# Substitutions in a minibinder against a Rhizobium death-on-curing toxin

The target was a death-on-curing family toxin of a type II toxin-antitoxin system, from an unclassified Rhizobium.

Target sequence: MSHEPVWVAAEHVVHFNKRAVGATGEPHLVRDMASIEAGIDRARNQFAYGEADIAVLAAHMIYGVGKAHGFAQGNKRTAWAAARYFLALNGYTLLYDRDHQQAESAKLFVAKAVEQLMDDKIAFDEVVGIVRDRMTPNPKL

Starting minibinder sequence: MPKAILKALDDHPELKKEFIRILDKPKEVSDEEVREVVKKLVEVFKKIGDKKKRRAYLVFVSFEDGDRLDEETLELIYKAIQ

The two are predicted to dock like this:
Amino acid sequence: MSHEPVWVAAEHVVHFNKRAVGATGEPHLVRDMASIEAGIDRARNQFAYGEADIAVLAAHMIYGVGKAHGFAQGNKRTAWAAARYFLALNGYTLLYDRDHQQAESAKLFVAKAVEQLMDDKIAFDEVVGIVRDRMTPNPKL
Amino acid sequence: MPKAILKALDDHPELKKEFIRILDKPKEVSDEEVREVVKKLVEVFKKIGDKKKRRAYLVFVSFEDGDRLDEETLELIYKAIQ
Repeated sequence: MSHEPVWVAAEHVVHFNKRAVGATGEPHLVRDMASIEAGIDRARNQFAYGEADIAVLAAHMIYGVGKAHGFAQGNKRTAWAAARYFLALNGYTLLYDRDHQQAESAKLFVAKAVEQLMDDKIAFDEVVGIVRDRMTPNPKL
Repeated sequence: MPKAILKALDDHPELKKEFIRILDKPKEVSDEEVREVVKKLVEVFKKIGDKKKRRAYLVFVSFEDGDRLDEETLELIYKAIQ
């Protein structure tokens, strides 16, 4: 059994941005494809250096994609979507809140946490905790 | 656009067109139509011999539109993943 996660391809992250900004009428513009690719690769590099915790790797996905600033708009939403898809590929569902997934307050909390991570105003380990508290194994995946 | 998944539908041009419409303009497509298109996608993707590829495509479909699907359709996806 392989322990290596299934990794997200950059084209999917670009797609998630298109969908996120389309929902709000914002333009879908890729400013820096190389930075997006490097941001995605952050999680793979952490695994290669010994990181095995999937929640930590998901937090690195959020940080890498968000910090890349590779899109004109929607970088925070795209970072979270990339982590959600990464976790789905690896057998987990990531929610905004385990009990109140559809609540606007749950979505706003996550958005604020991602913003603070990108601005280096929240500890990385606190974001790992946010991810871990919201991920649920899905054995059917 | 998820190029690999769309390329897998090259032999199914009408289905490919339906899927592109869902991906690009989800608000213009009813939940019933989404369910019907997803069931067709499952029939195509379940025949992919490469298990990793099959799973990745079916996970993507469940990810993008999972909250619009009924239990019957979700079970078809999960079965095809196995």

All structures and effects on binding described here came from a computer model's assessment of the interface, and none was measured.

## Round 1: lysine 79 to glutamate

The first substitution reversed the charge of Lys79, which sat in the binder's fifth helix and had no lasting contact with the target. The variant scored about level with the starting design, which was retained. Glu79 did not engage the target either, which probably explained why its charge mattered so little.

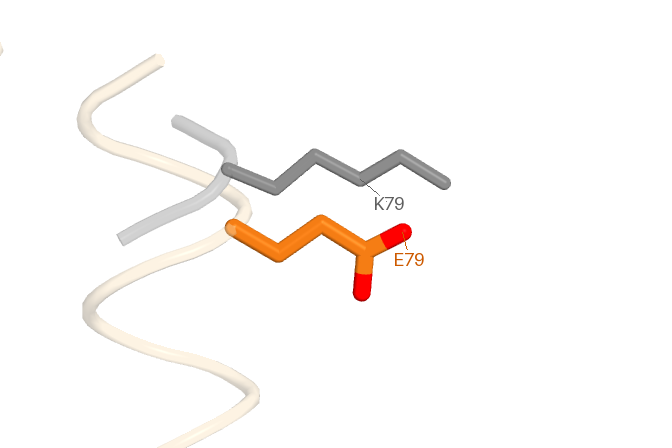
Lysine 79 to glutamate, with the old side chain gray and the new one orange; target residues, blue in close-ups, are too distant to appear here. These views use one predicted model apiece and draw its polar contacts as dashes; the discussion ignores those that don't recur across predictions.

## Round 2: proline 2 to asparagine

Pro2, in the binder's opening loop, only grazed the target's Glu11, His12 and His15. Replacing it with asparagine was predicted to diminish binding, so proline stayed.

Asn2 lay against the target's His15 and hydrogen-bonded to it, while the binder's Met1 picked up contacts with target residues Glu11 and His12. These gains did not explain the decline, although losing proline's rigid ring may have loosened the start of the chain.

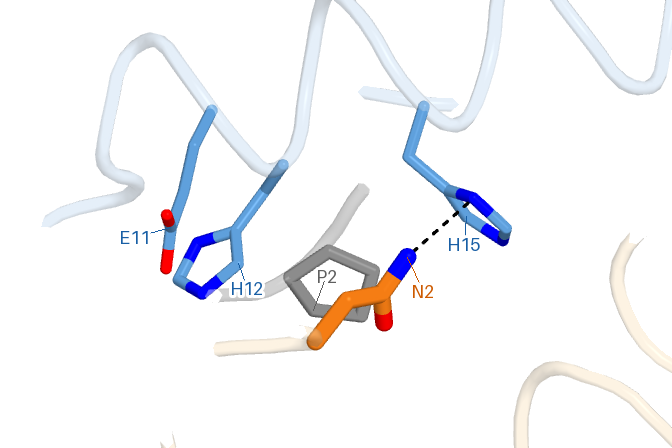
Proline 2 to asparagine, beside the target's Glu11, His12 and His15.

## Round 3: glutamine 82 to leucine

The binder's last residue, Gln82, formed a hydrogen bond to the backbone of the target's Lys140. With leucine there, the variant scored far below the starting design and was set aside. It could not be placed reliably on the target, leaving its contacts unknown. Leucine's side chain cannot form hydrogen bonds, so a lost polar anchor was a plausible cause.

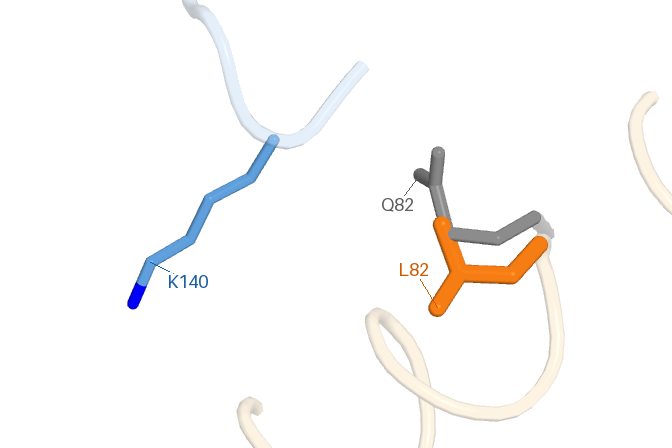
Glutamine 82 to leucine, with the target's Lys140.

## Round 4: alanine 56 to glutamine

Ala56, in the binder's fourth helix, made only glancing contact with the target's Tyr85. Glutamine in its place was predicted to boost binding, and this variant became the best design so far.

Gln56 hydrogen-bonded to the backbone of the target's Trp7, rested against target Leu89, and used its own backbone to bond with target Tyr85. The longer side chain seemed to reach partners that alanine could not. Elsewhere, the binder's Pro2 and Ala4 engaged the target's Glu11, and the binder's Ile5 met the target's His12.

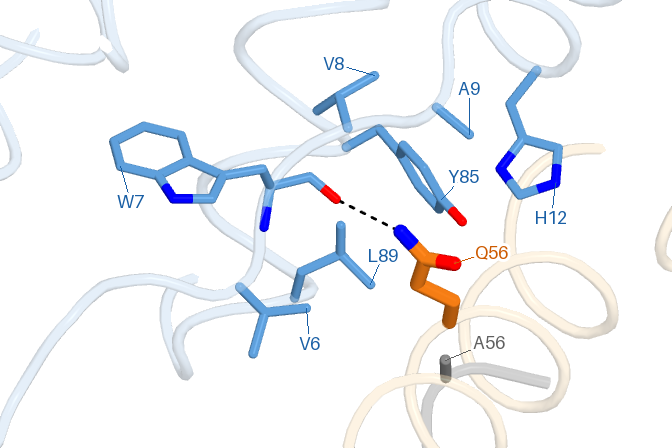
Alanine 56 to glutamine, among target residues including Trp7, Tyr85 and Leu89.

## Round 5: aspartate 24 to glutamate

Asp24, in the binder's second helix, formed a salt bridge with the target's Lys18. Lengthening it to glutamate gave a variant that scored below the Gln56 design, and aspartate was kept.

The salt bridge survived, but the binder lost the packing of Pro2 against target Glu11 and a hydrogen bond from the Ile22 backbone to target Arg19. Accommodating the extra methylene group may have shifted the binder.

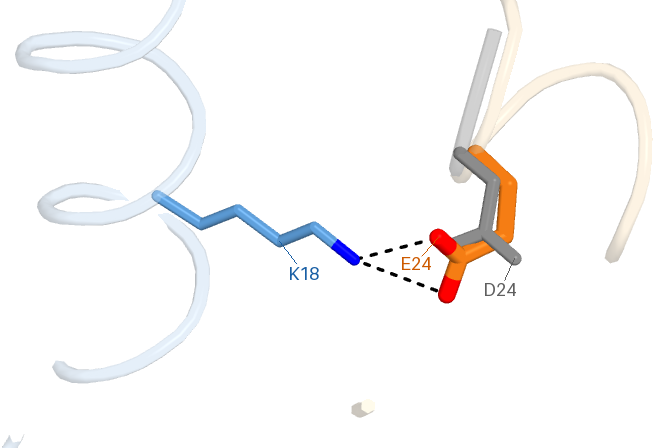
Aspartate 24 to glutamate, next to the target's Lys18.

## Round 6: proline 2 to asparagine, alongside Gln56

Asparagine again replaced the binder's Pro2, which now leaned against the target's Glu11. The substitution was predicted to diminish binding relative to the best design so far and was dropped.

This time Asn2 merely brushed the target's Glu11 and His12, and the binder's Ile5, Lys52 and Glu64 lost packing against the target's His12, Val6 and Phe16, respectively. The same outcome with different contacts suggested that proline's value lay in restraining the backbone.

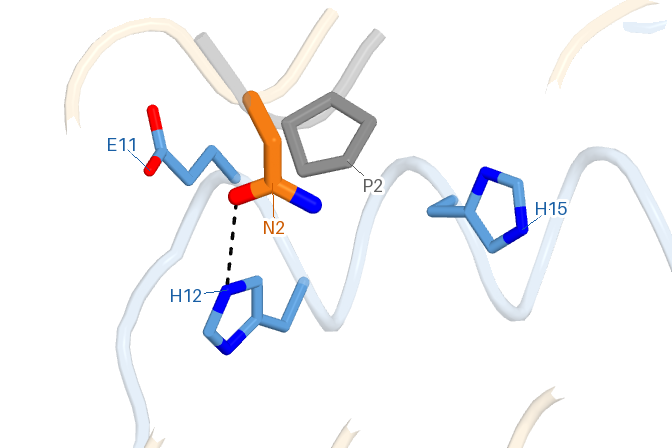
Proline 2 to asparagine, with target residues Glu11, His12 and His15.

## Round 7: glutamate 75 to alanine

Glu75, in the binder's fifth helix, was paired with the target's Lys140 in a salt bridge. Trimming it to alanine was predicted to diminish binding sharply, so glutamate remained.

Ala75 held no persistent contact. The binder's opening segment also rearranged, with Pro2 moving from target Glu11 to target His12 and both Ala4 and Ile5 losing contacts. The simplest explanation was that a small, neutral side chain left the target's lysine without its charged partner.

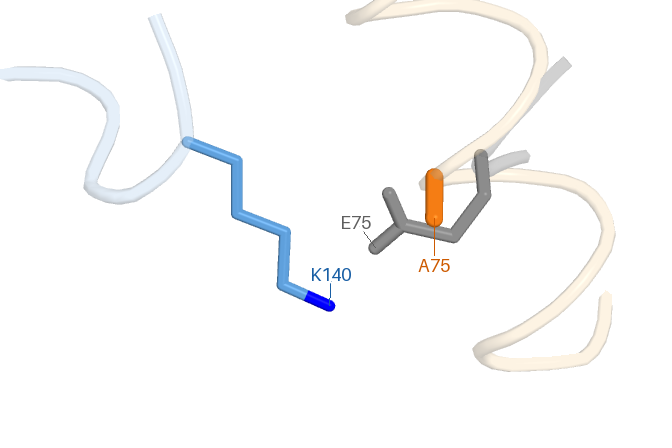
Glutamate 75 to alanine, with the target's Lys140.

## Round 8: arginine 55 to lysine

From the binder's fourth helix, Arg55 hydrogen-bonded to the target backbone at Leu89 and Leu141 and also packed against Leu89. The lysine variant scored below the best design so far and was not carried forward.

Lys55 preserved those interactions and added packing against target Leu141. The binder's Phe63 gained contact with target Ala88, while its Pro2 left target Glu11. The contacts offered no clear explanation, though arginine's broad guanidinium group may have met the backbone carbonyls with better geometry.

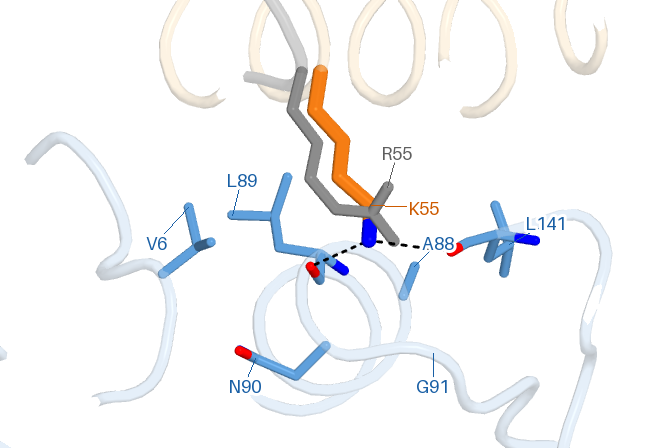
Arginine 55 to lysine, near target residues including Ala88, Leu89 and Leu141.

## Round 9: valine 59 to tryptophan

Val59, in the binder's fourth helix, nestled against the target's Tyr85, Ala88 and Leu89. Tryptophan here was predicted to diminish binding greatly, and valine was retained. No dependable arrangement of the complex emerged. Both residues are hydrophobic, so the likely problem was that the bulky indole ring could not fit the space that valine occupied.

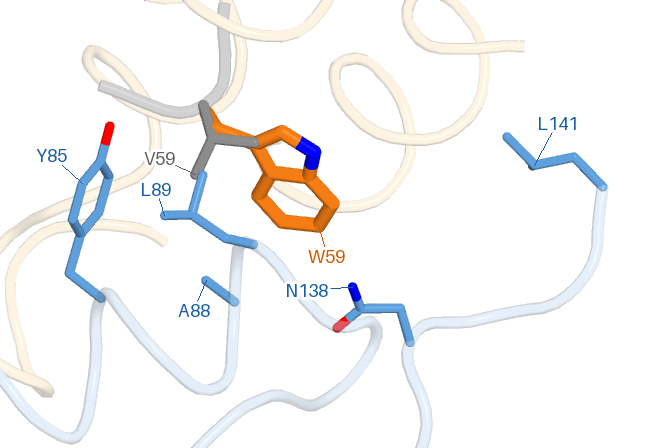
Valine 59 to tryptophan, with target residues including Tyr85, Ala88 and Leu89.

## Round 10: phenylalanine 63 to glutamate

One helical turn along, the binder's Phe63 lay against the target's Phe16, Arg84 and Tyr85. Exchanging it for glutamate produced a variant that scored far below the best design so far and was discarded.

Glu63 formed a salt bridge with target Arg84 and touched target Ala88, but no longer packed against the aromatic residues. The binder's Pro2, Ile22 and Glu64 lost contacts as well. A new charge pair apparently could not replace a large ring covering this mostly nonpolar patch.

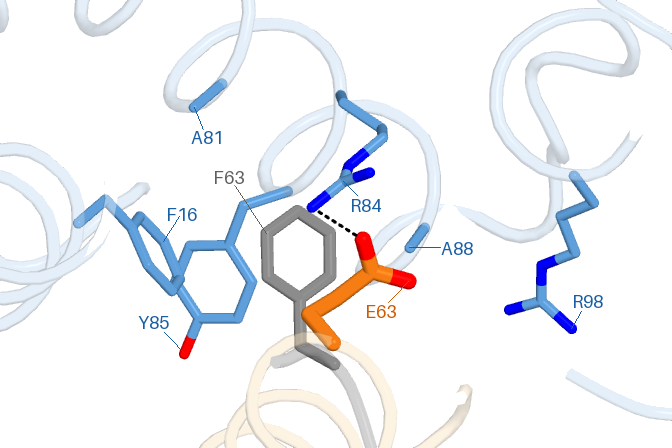
Phenylalanine 63 to glutamate, among target residues including Phe16, Arg84, Tyr85 and Ala88.

## Round 11: tyrosine 78 to phenylalanine

Tyr78, in the binder's fifth helix, rested on the target's Lys140 and Leu141, and the substitution removed only its hydroxyl group. This was predicted to diminish binding by a wide margin, so tyrosine stayed.

Phe78 touched the same target residues, while the binder's Ala4, Ile5 and Ile22 lost contacts elsewhere. Local packing did not account for so large an effect, and any role for the hydroxyl in positioning the binder remained a guess.

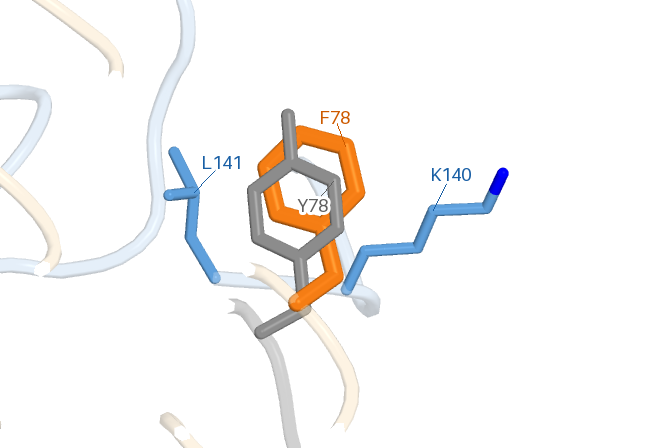
Tyrosine 78 to phenylalanine, beside the target's Lys140 and Leu141.

## Round 12: glutamine 82 to isoleucine

Isoleucine replaced the binder's terminal Gln82, which was still hydrogen-bonded to the backbone of the target's Lys140. The result scored far below the best design so far and was rejected.

Ile82 found no stable partner. The binder's Gln56 gained packing against target Val6, but its Pro2, Lys52 and Arg55 lost packing contacts. Together with the leucine result, this suggested that the position needed a side chain able to hydrogen-bond to the target's backbone.

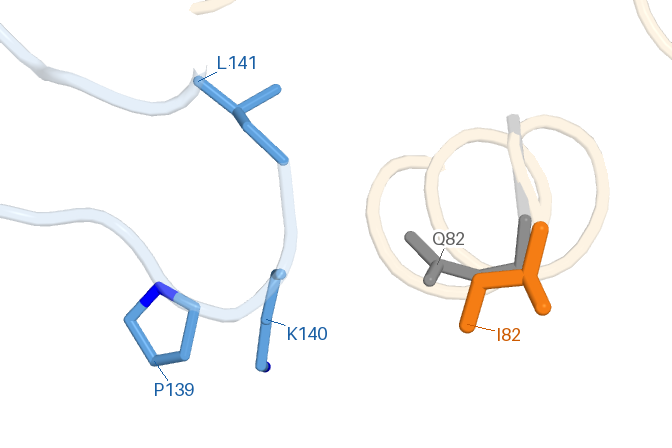
Glutamine 82 to isoleucine, with the target's Pro139, Lys140 and Leu141.

## Round 13: glutamate 64 to glutamine

Glu64, in the binder's fourth helix, packed against the target's His15, Phe16 and Arg19 and formed a salt bridge with that arginine. Its neutral counterpart, glutamine, was predicted to boost binding and joined Gln56 in the best design so far.

Gln64 hydrogen-bonded to the target's His15 and Arg19 and still lay against the arginine. An amide can both donate and accept hydrogen bonds, which may have suited these neighbors better than a carboxylate did. The gain came even though the binder's Pro2, Ala4 and Ile5 lost contacts, a reason for caution in blaming earlier declines on those same losses.

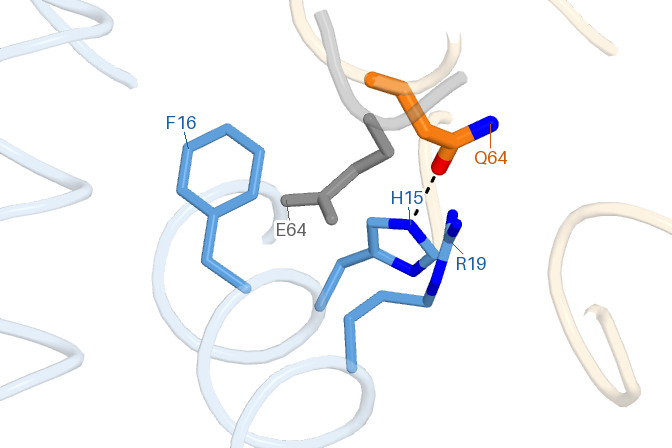
Glutamate 64 to glutamine, with the target's His15, Phe16 and Arg19.

## Round 14: lysine 52 to glutamate

At this stage Lys52, in the binder's fourth helix, had no consistent contact with the target. With its charge reversed to glutamate, the variant scored above the best design so far and took its place.

Glu52 only skimmed the target's Val6. The binder's Arg55 and Val59 gained packing against target Leu141, while Arg55 gave up its hydrogen bond to that residue's backbone. No strong direct contact explained the benefit, which may have come from this repacking or from a better overall charge balance.

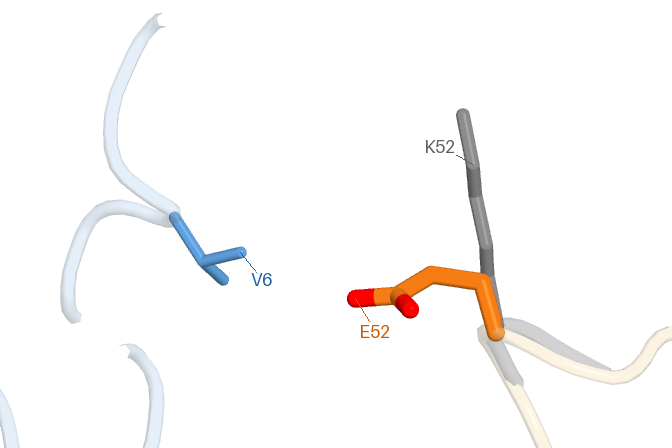
Lysine 52 to glutamate, near the target's Val6.

## Round 15: phenylalanine 63 to asparagine

The binder's Phe63, still seated against the target's Phe16, Arg84 and Tyr85, was changed to asparagine. The variant scored far below the best design so far, and phenylalanine was kept. The modelled complex was too uncertain to reveal new contacts. Because both charged and neutral polar replacements fared badly, the missing hydrophobic ring was the likely common cause.

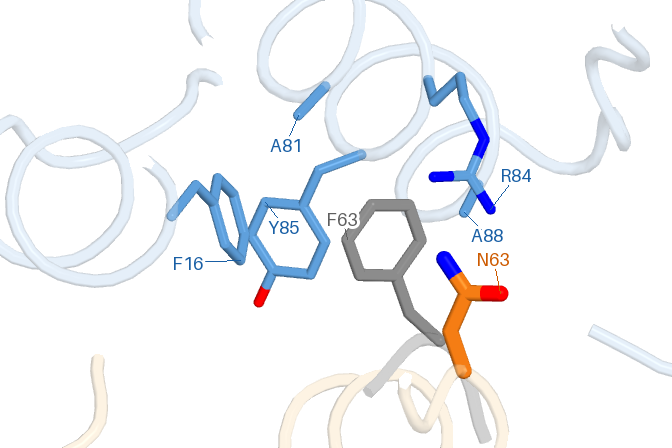
Phenylalanine 63 to asparagine, overlaid on the earlier design's pose, with target residues including Phe16, Arg84 and Tyr85.

## Round 16: glutamate 75 to isoleucine

Isoleucine took the place of the binder's Glu75, the salt-bridge partner of the target's Lys140. The substitution was predicted to diminish binding severely and was not adopted.

Ile75 made no sustained contact. The binder's Tyr78 slid from target Lys140 to target Pro139 and Leu141, and its Arg55 and Val59 lost their packing against that leucine. Neither alanine nor the larger isoleucine could stand in for glutamate, which pointed to charge as the important property.

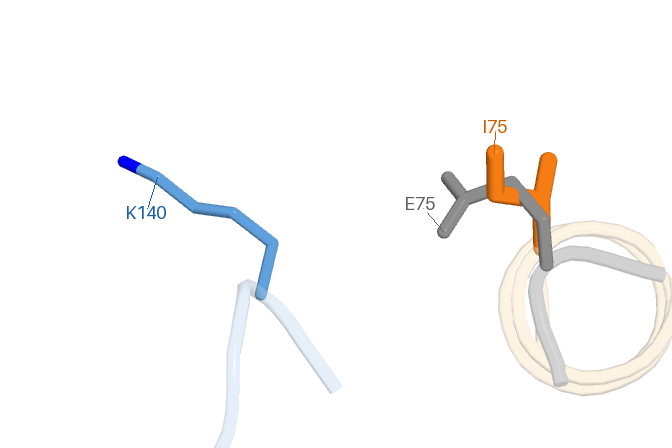
Glutamate 75 to isoleucine, beside the target's Lys140.

## The final design

The best design overall came from round 14 and combined alanine 56 to glutamine, glutamate 64 to glutamine and lysine 52 to glutamate. It scored far above the starting design, and its interface was predicted with confidence.

Final sequence: MPKAILKALDDHPELKKEFIRILDKPKEVSDEEVREVVKKLVEVFKKIGDKEKRRQYLVFVSFQDGDRLDEETLELIYKAIQ

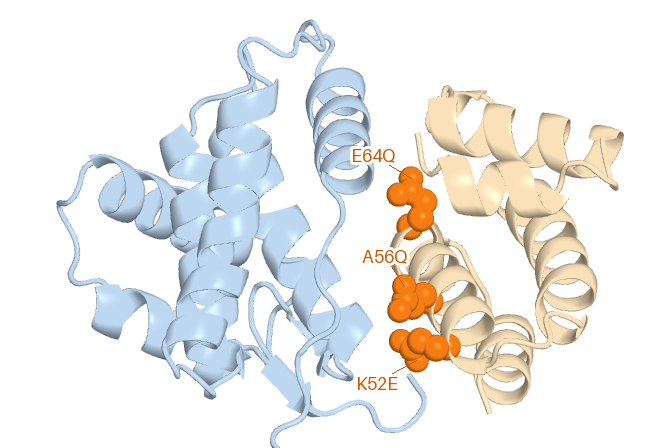
The whole final complex, with the target pale blue, the binder pale orange and the substituted Glu52, Gln56 and Gln64 side chains as orange spheres.

## What this target wants from a binder

The predictions favored a hydrophobic center on the binder's fourth helix, with compact Val59 against target Ala88 and Leu89, and aromatic Phe63 against target Phe16, Arg84 and Tyr85. The binder's Phe60 shared this surface but was never varied. Around that center, they favored glutamine at binder position 56, which in the final complex kept only its packing against target Leu89, and glutamine at 64, bonded to target His15 and Arg19. Arginine was preferred at 55 and glutamate at 52, for less evident reasons.

At the target's terminal loop, the predictions favored surrounding Lys140 with the binder's acidic Glu75, its Tyr78 and its hydrogen-bonding Gln82. Elsewhere on the binder, they preferred proline at position 2 and the short Asp24 opposite target Lys18, while position 79 tolerated either charge.

The largest predicted penalties, and so the changes to avoid, were great bulk at binder position 59, polar replacements at 63, nonpolar replacements at 75 or 82, and removal of the hydroxyl at 78.